Client: The target is a diguanylate cyclase from Enterobacterales.

Target sequence: MSFKRSCSLIMLDIDHFKRINDTYGHPTGDRVIRQLSDLCVHSSRKNDLVARLGGEEFAIVMPETKSSEAEKLAERIRRSVEETTILSDDGQPVKWTVSLGVTELVSESVSREIQVSAFVENLFNLPILHFIKQK

Starting binder: DRDYRIRLYAKAEVRSPKGRRYRLVIFEVSSDGGVPEYYVFIRPADNPEEFYREIARRLGISYEELLELLRQ

Consultant: Every structure and every effect on binding here is a computational prediction, not a measurement.

Client: Binder I6 touches target I114 and V116, P17 the target's M11–D13 stretch, and V40 target L49 and V61. What happens to binding with I6L+P17I+V40A?

Consultant: It is predicted to improve. L6 keeps the backbone hydrogen bond to target I114 and reaches F119, I17 sits much as proline did, and A40 gives up most contact. Fuller hydrophobic packing by L6 may help, though no mutation is isolated. All three carry forward.

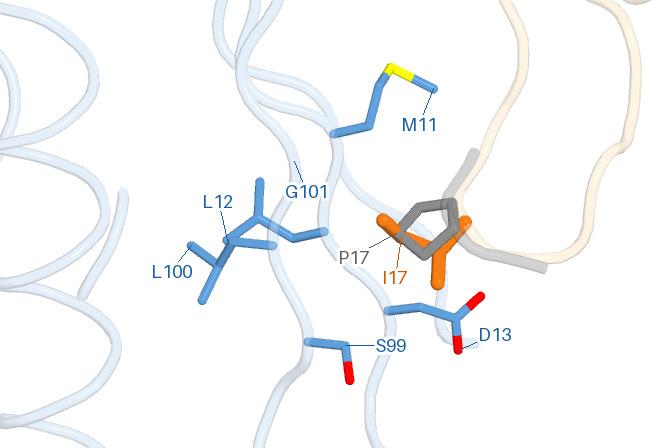
P17I near target M11, D13 and S99, with the old side chain gray, the new orange and the target blue. Throughout, dashed lines are the polar contacts of just the one model drawn; the text goes by what most predictions agree on, which may be fewer bonds.

Client: Binder S16 hydrogen-bonds to target E57; I26 and I42 touch target V61 and L53, respectively. Is S16V+I26M+I42R stronger, weaker or unchanged against the best design so far?

Consultant: Far weaker, by prediction, with no reliable placement. Losing a hydrogen bond and putting charge against leucine could both contribute.

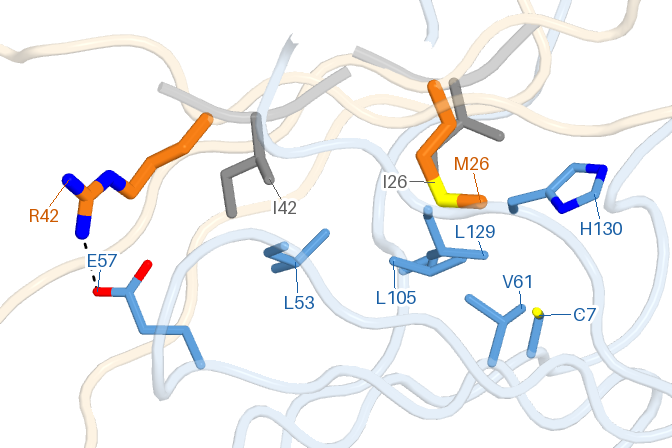
I42R and I26M near target L53 and V61.

Client: Binder Y39 contacts target L123 and F124, while D1 and A40 graze the target. Does D1Q+Y39I+A40Y bind less well?

Consultant: No, about as well in the prediction. I39 keeps both partners, Q1 engages target S117, and Y40 reaches target N47, L49 and V61. Packing lost by binder L24 and I26 may offset that. The mutant isn't kept.

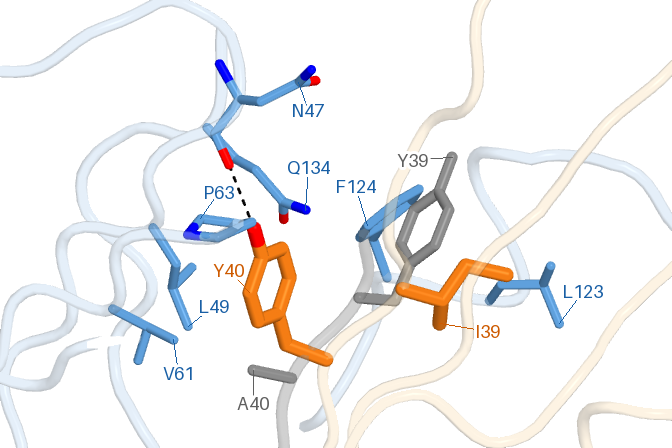
A40Y and Y39I near target L49, V61, L123 and F124.

Client: Binder Y9 hydrogen-bonds to target S6 and E64, I17 touches target D13 and S99, and R43 has no steady partner. Suppose we introduce Y9F+I17P+R43E?

Consultant: Predicted binding weakens. F9 still lies against target R5 and C7 but loses those hydrogen bonds, suggesting the hydroxyl matters. P17 resumes its original contacts, and E43 stays unengaged.

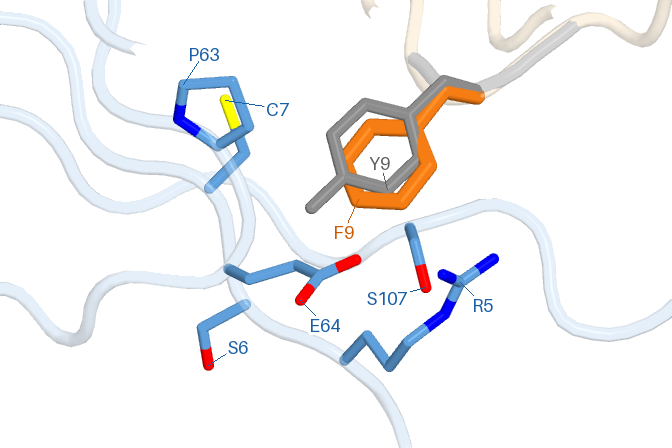
Y9F near target R5, S6 and E64.

Client: Binder I26 meets target V61, Y39 meets target L123 and F124, and E65 brushes target I114. What happens with I26N+Y39F+E65W?

Consultant: Modelled binding gets much weaker. W65 gains packing against target R112 and I114, but N26 hardly reaches the target and F39 loses both partners. Polar asparagine probably suits the hydrophobic surface poorly.

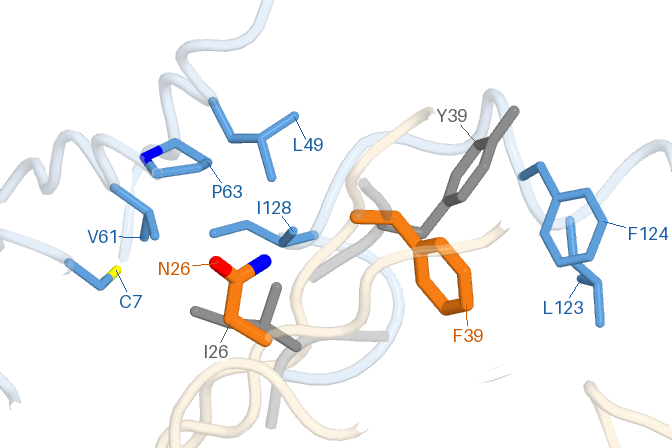
Y39F and I26N near target V61, L123 and F124.

Client: Binder K18 forms salt bridges with target D13 and E56, and R20 with target E57; D1 skims target S117. Where does D1N+K18Y+R20H fall: stronger, weaker or unchanged?

Consultant: Much weaker, as computed. N1 changes little, Y18 still touches target D13, and H20 hydrogen-bonds to target E57, but the salt bridges vanish. This acidic patch seems to favor positive charge.

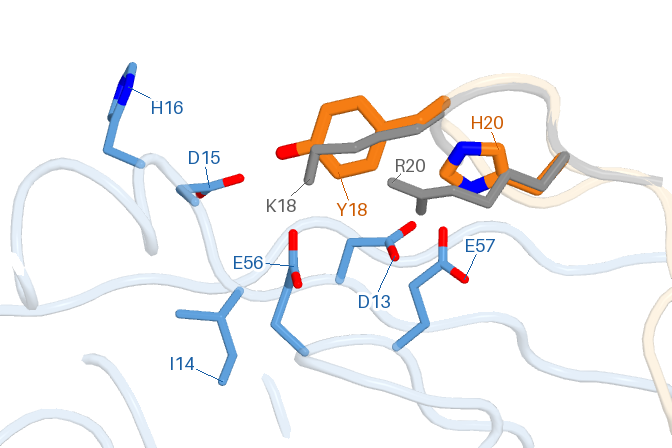
K18Y and R20H near target D13, E56 and E57.

Client: Binder E37 grazes target F124, E54 lacks a steady contact, and R71 sits near the like-charged target R112. Does E37K+E54Y+R71V bind less well?

Consultant: No, predicted binding is similar. K37 rests against target F124, Y54 reaches target H130, and the like-charge pairing disappears. The contacts don't explain the lack of benefit, and nothing carries forward.

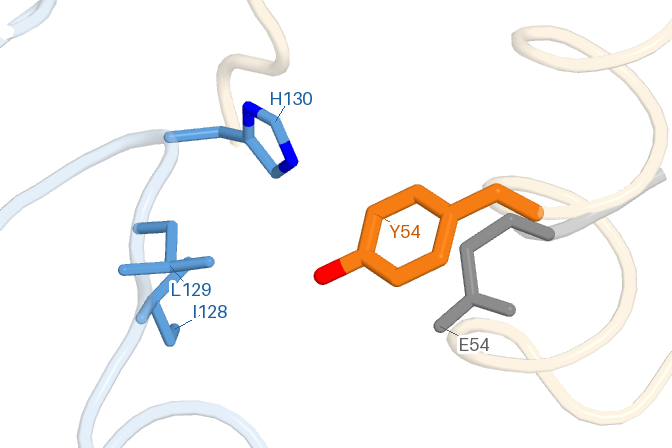
E54Y near target L129 and H130.

Client: Binder V14 touches target L9, R20 pairs with target E57, and Y22 hydrogen-bonds to that glutamate while covering target M11 and L53. What would V14R+R20L+Y22E do?

Consultant: Binding is expected to weaken sharply, with no dependable pose. Plausibly, the new charges disrupt hydrophobic contacts while target E57 trades two partners for a repelling acid.

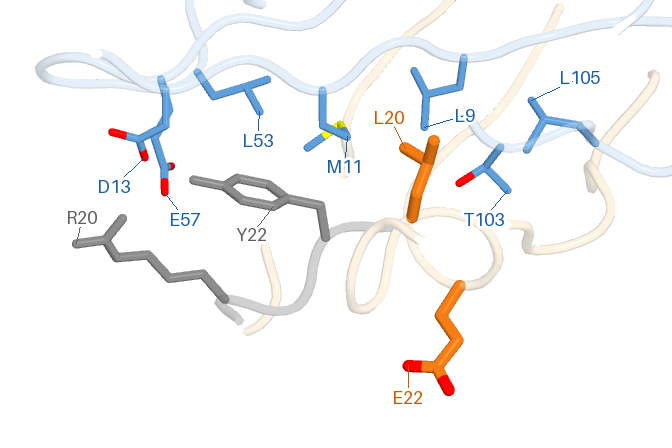
R20L and Y22E, overlaid on the earlier design's pose, near target M11, L53 and E57.

Client: Binder Y39 lies against target L123 and F124; P44 has no lasting contact. What happens with Y39I+P44R?

Consultant: Predicted binding improves, and both mutations carry forward. I39 keeps the same partners, R44 makes no steady contact, and binder Y4 gains a hydrogen bond to target E121. The benefit may be indirect; Y39I also appeared in a neutral mutant, so neither mutation earns sole credit.

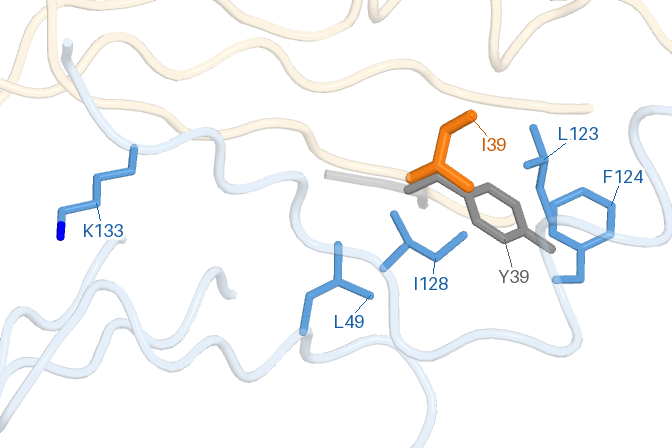
Y39I near target L123 and F124.

Client: Binder L6 holds target I114 and V116, L24 touches target L9 and V61, and P36 brushes target N47. How would you sort L6K+L24I+P36D: stronger, weaker or unchanged?

Consultant: Far weaker in the prediction. The binder shifts, K6 loses the backbone bond to target I114, and I24 and D36 make little or no contact. Lysine probably fits badly among those hydrophobic residues.

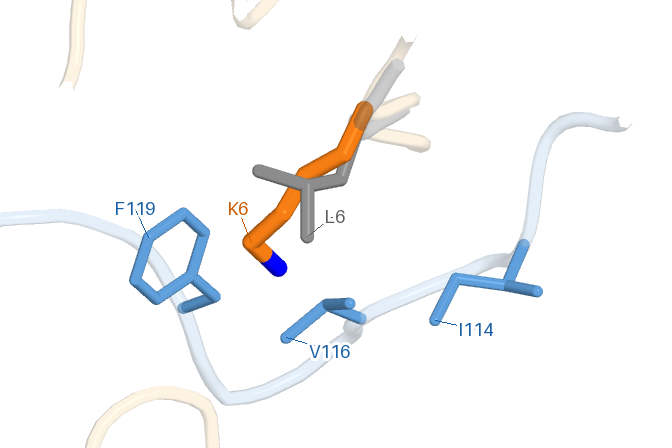
L6K near target I114, V116 and F119.

Client: Binder R43 now touches target F131, while A45 has no steady partner. Does R43M+A45K bind less well?

Consultant: No, about equally well as modelled, and it isn't adopted. M43 keeps that contact and K45 finds none. Either long side chain at 43 can apparently lie against the ring.

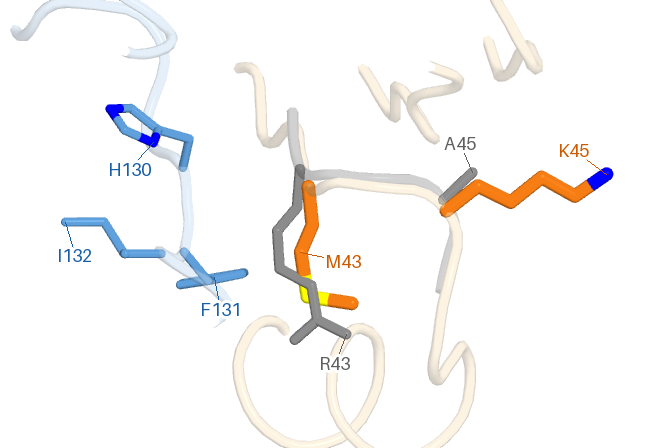
R43M and A45K near target F131.

Client: Binder Y9 hydrogen-bonds to target S6, E64 and E108, I42 touches target L53, and R58 skims target L123. Suppose we make Y9E+I42V+R58L?

Consultant: Computed binding falls steeply. V42 and L58 keep those contacts, but E9 exchanges tyrosine's whole network for a salt bridge with target R5, probably a poor trade.

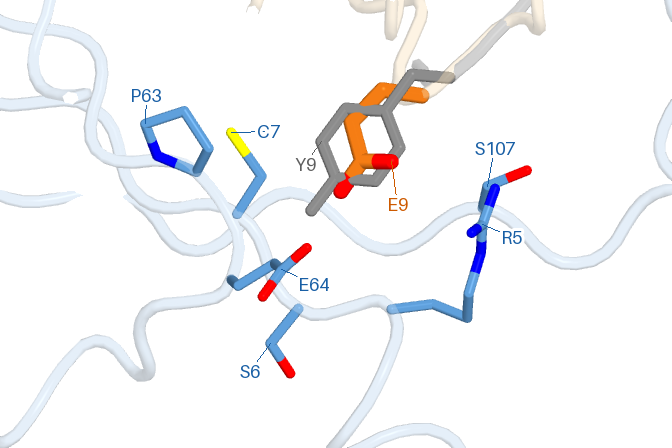
Y9E near target R5, S6 and E64.

Client: Binder R20 pairs with target E57, and Y38 hydrogen-bonds to target E64. What happens with R20N+Y38F?

Consultant: Predicted binding is roughly unchanged, so neither is kept. N20 hydrogen-bonds to target E57, and F38 lies against target N47, P63 and E64. Both the charge and the hydroxyl look dispensable, which casts suspicion on K18Y in the earlier mutant.

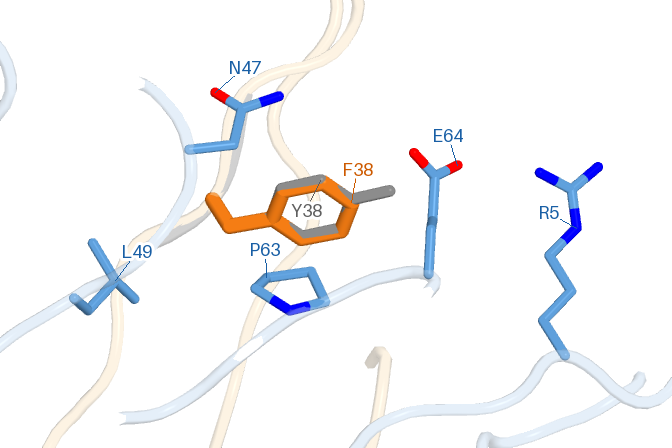
Y38F near target N47, P63 and E64.

Client: Binder Y4 and L6 make backbone hydrogen bonds with target V116 and I114. Is Y4K+L6P stronger, weaker or no different?

Consultant: Much weaker, by prediction. The pose moves and both positions disengage. Proline lacks a backbone NH and likely breaks the strand pairing, while lysine removes the ring that met target F124.

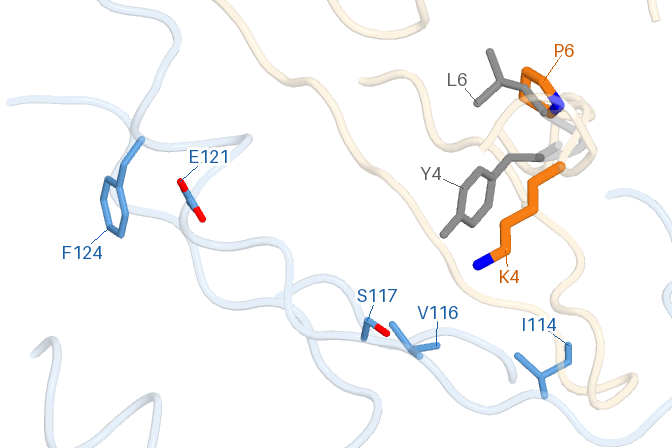
Y4K and L6P near target I114, V116 and F124.

Client: Binder R2 grazes target A118, I42 touches target L53, and binder N47 has no steady contact. Does R2Q+I42W+N47F bind less well?

Consultant: Yes, less well as modelled. Q2 bonds to target A118's backbone, W42 adds target L129 and H130, and F47 reaches target K133. However, binder Y4 loses target E121, so the added bulk may disturb the fit elsewhere.

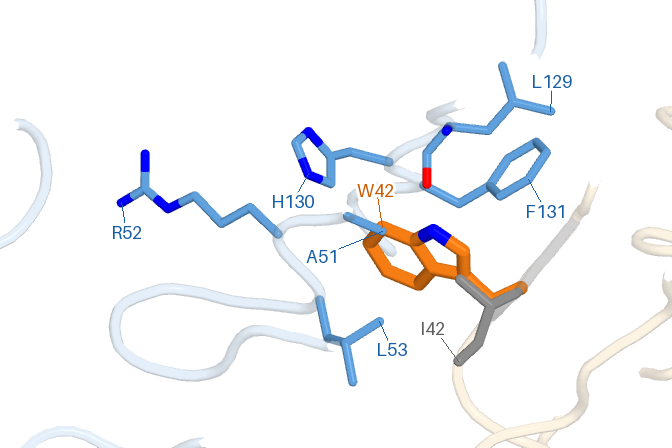
I42W near target L53, L129 and H130.

Client: Binder L8 touches target E108, and L69 target E113 and I114. What would L8V+L69V do?

Consultant: Binding is expected to weaken. V8 scarcely reaches its partner, V69 loses contact, and binder Y4 and L6 lose some packing. Valine may simply be too short.

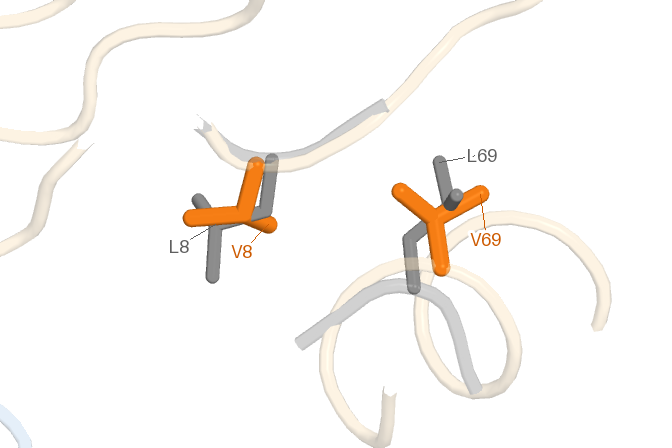
L8V and L69V, with the old binder overlaid on the new pose and no target residue close enough to draw.

Client: Binder I17 touches target D13, S99 and L100; Y22 and Q72 hydrogen-bond to target E57 and E108, respectively. What happens with I17R+Y22I+Q72N?

Consultant: Predicted binding gets weaker. R17 forms a salt bridge with target D13, but binder K18 loses its own, suggesting competition. I22 keeps hydrophobic contact, yet both it and N72 forfeit their hydrogen bonds.

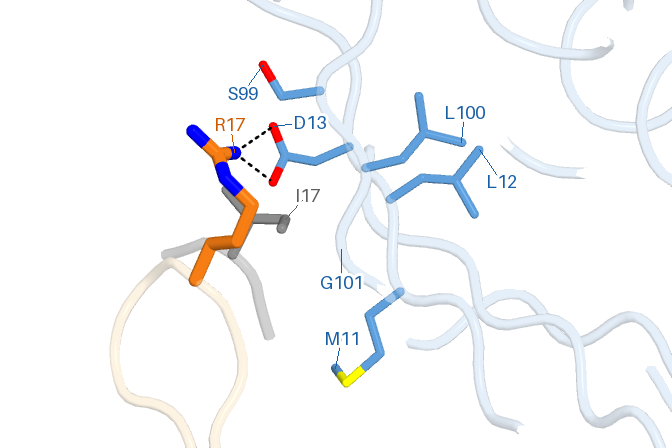
I17R near target D13, S99 and L100.

Client: Binder L8 meets target E108, A40 skims target L49, and I61 meets target I114. Which bin for L8H+A40V+I61M: stronger, weaker or unchanged?

Consultant: Far weaker, as computed. V40 contacts target L49 and V61, but H8 and M61 disengage and the binder shifts. Position 40 has accommodated valine and tyrosine before, so the other mutations seem likelier causes.

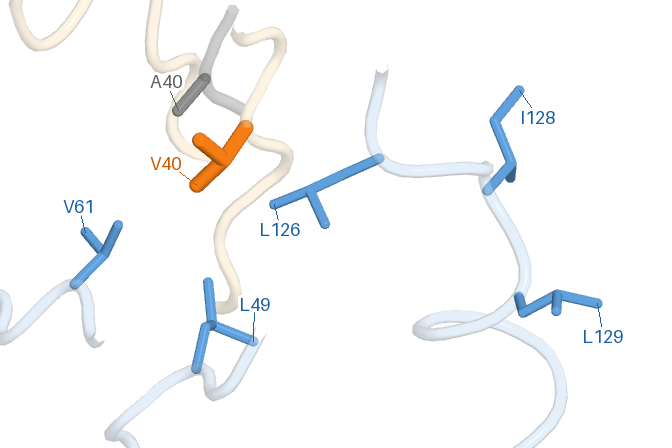
A40V near target L49 and V61.

Client: Binder R7 touches target E113 near the like-charged target R5, Y38 contacts target N47, P63 and E64, and F41 brushes target L129. Does R7Y+Y38R+F41N bind less well?

Consultant: Yes, far less well by prediction. Losing the ring at 38 may matter, but there is no trustworthy pose to explain the result.

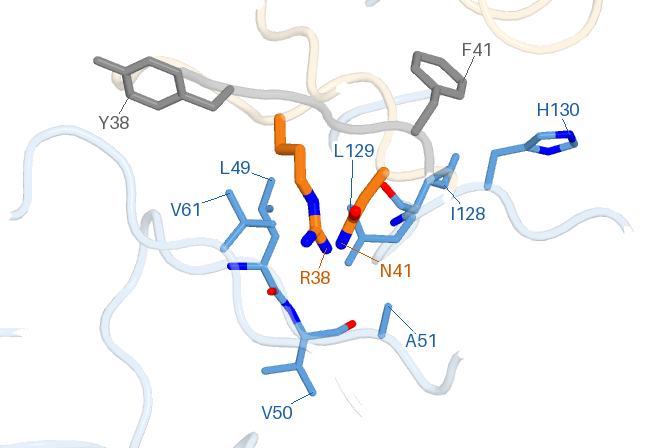
Y38R and F41N, overlaid on the earlier design's pose, near target L49, V61 and L129.

Client: Which design is best overall?

Consultant: The one carrying I6L+P17I+Y39I+V40A+P44R, with a confidently modelled interface and far better predicted binding than the start.

Final binder: DRDYRLRLYAKAEVRSIKGRRYRLVIFEVSSDGGVPEYIAFIRRADNPEEFYREIARRLGISYEELLELLRQ

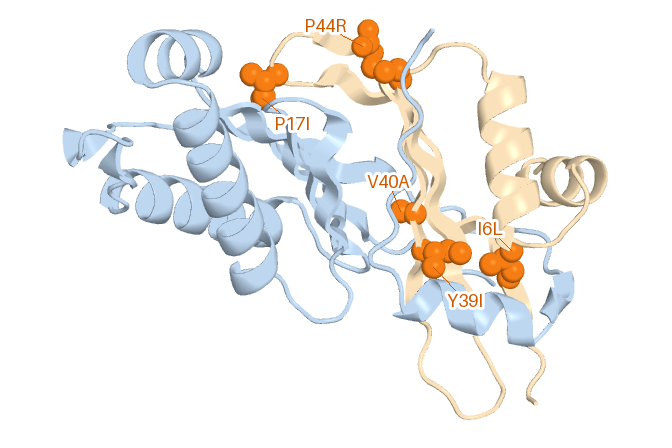
The final complex, target pale blue and binder pale orange, with side chains that differ from the start as orange spheres.

Client: What does this target want from a binder?

Consultant: Mutations came in groups, so individual roles are inferred. The predictions favor strand pairing with target I114 and V116, through binder Y4 and a hydrophobic residue at 6, supported by binder L8, I61 and L69. They favor tyrosines at binder 9 and 22, combining packing with hydrogen bonds. Facing target D13, E56 and E57, they favor positive charge at binder 18 and hydrogen-bond donors at 16 and 20. Across the binder's sheet, they prefer aliphatic side chains at 14, 24, 26, 39 and 42, and an aromatic at 38.

They disfavor proline in the pairing strand, charged or polar replacements at the central hydrophobic contacts, and shortening the supporting leucines. Extra contacts alone don't reliably improve predicted binding, especially when they displace existing ones.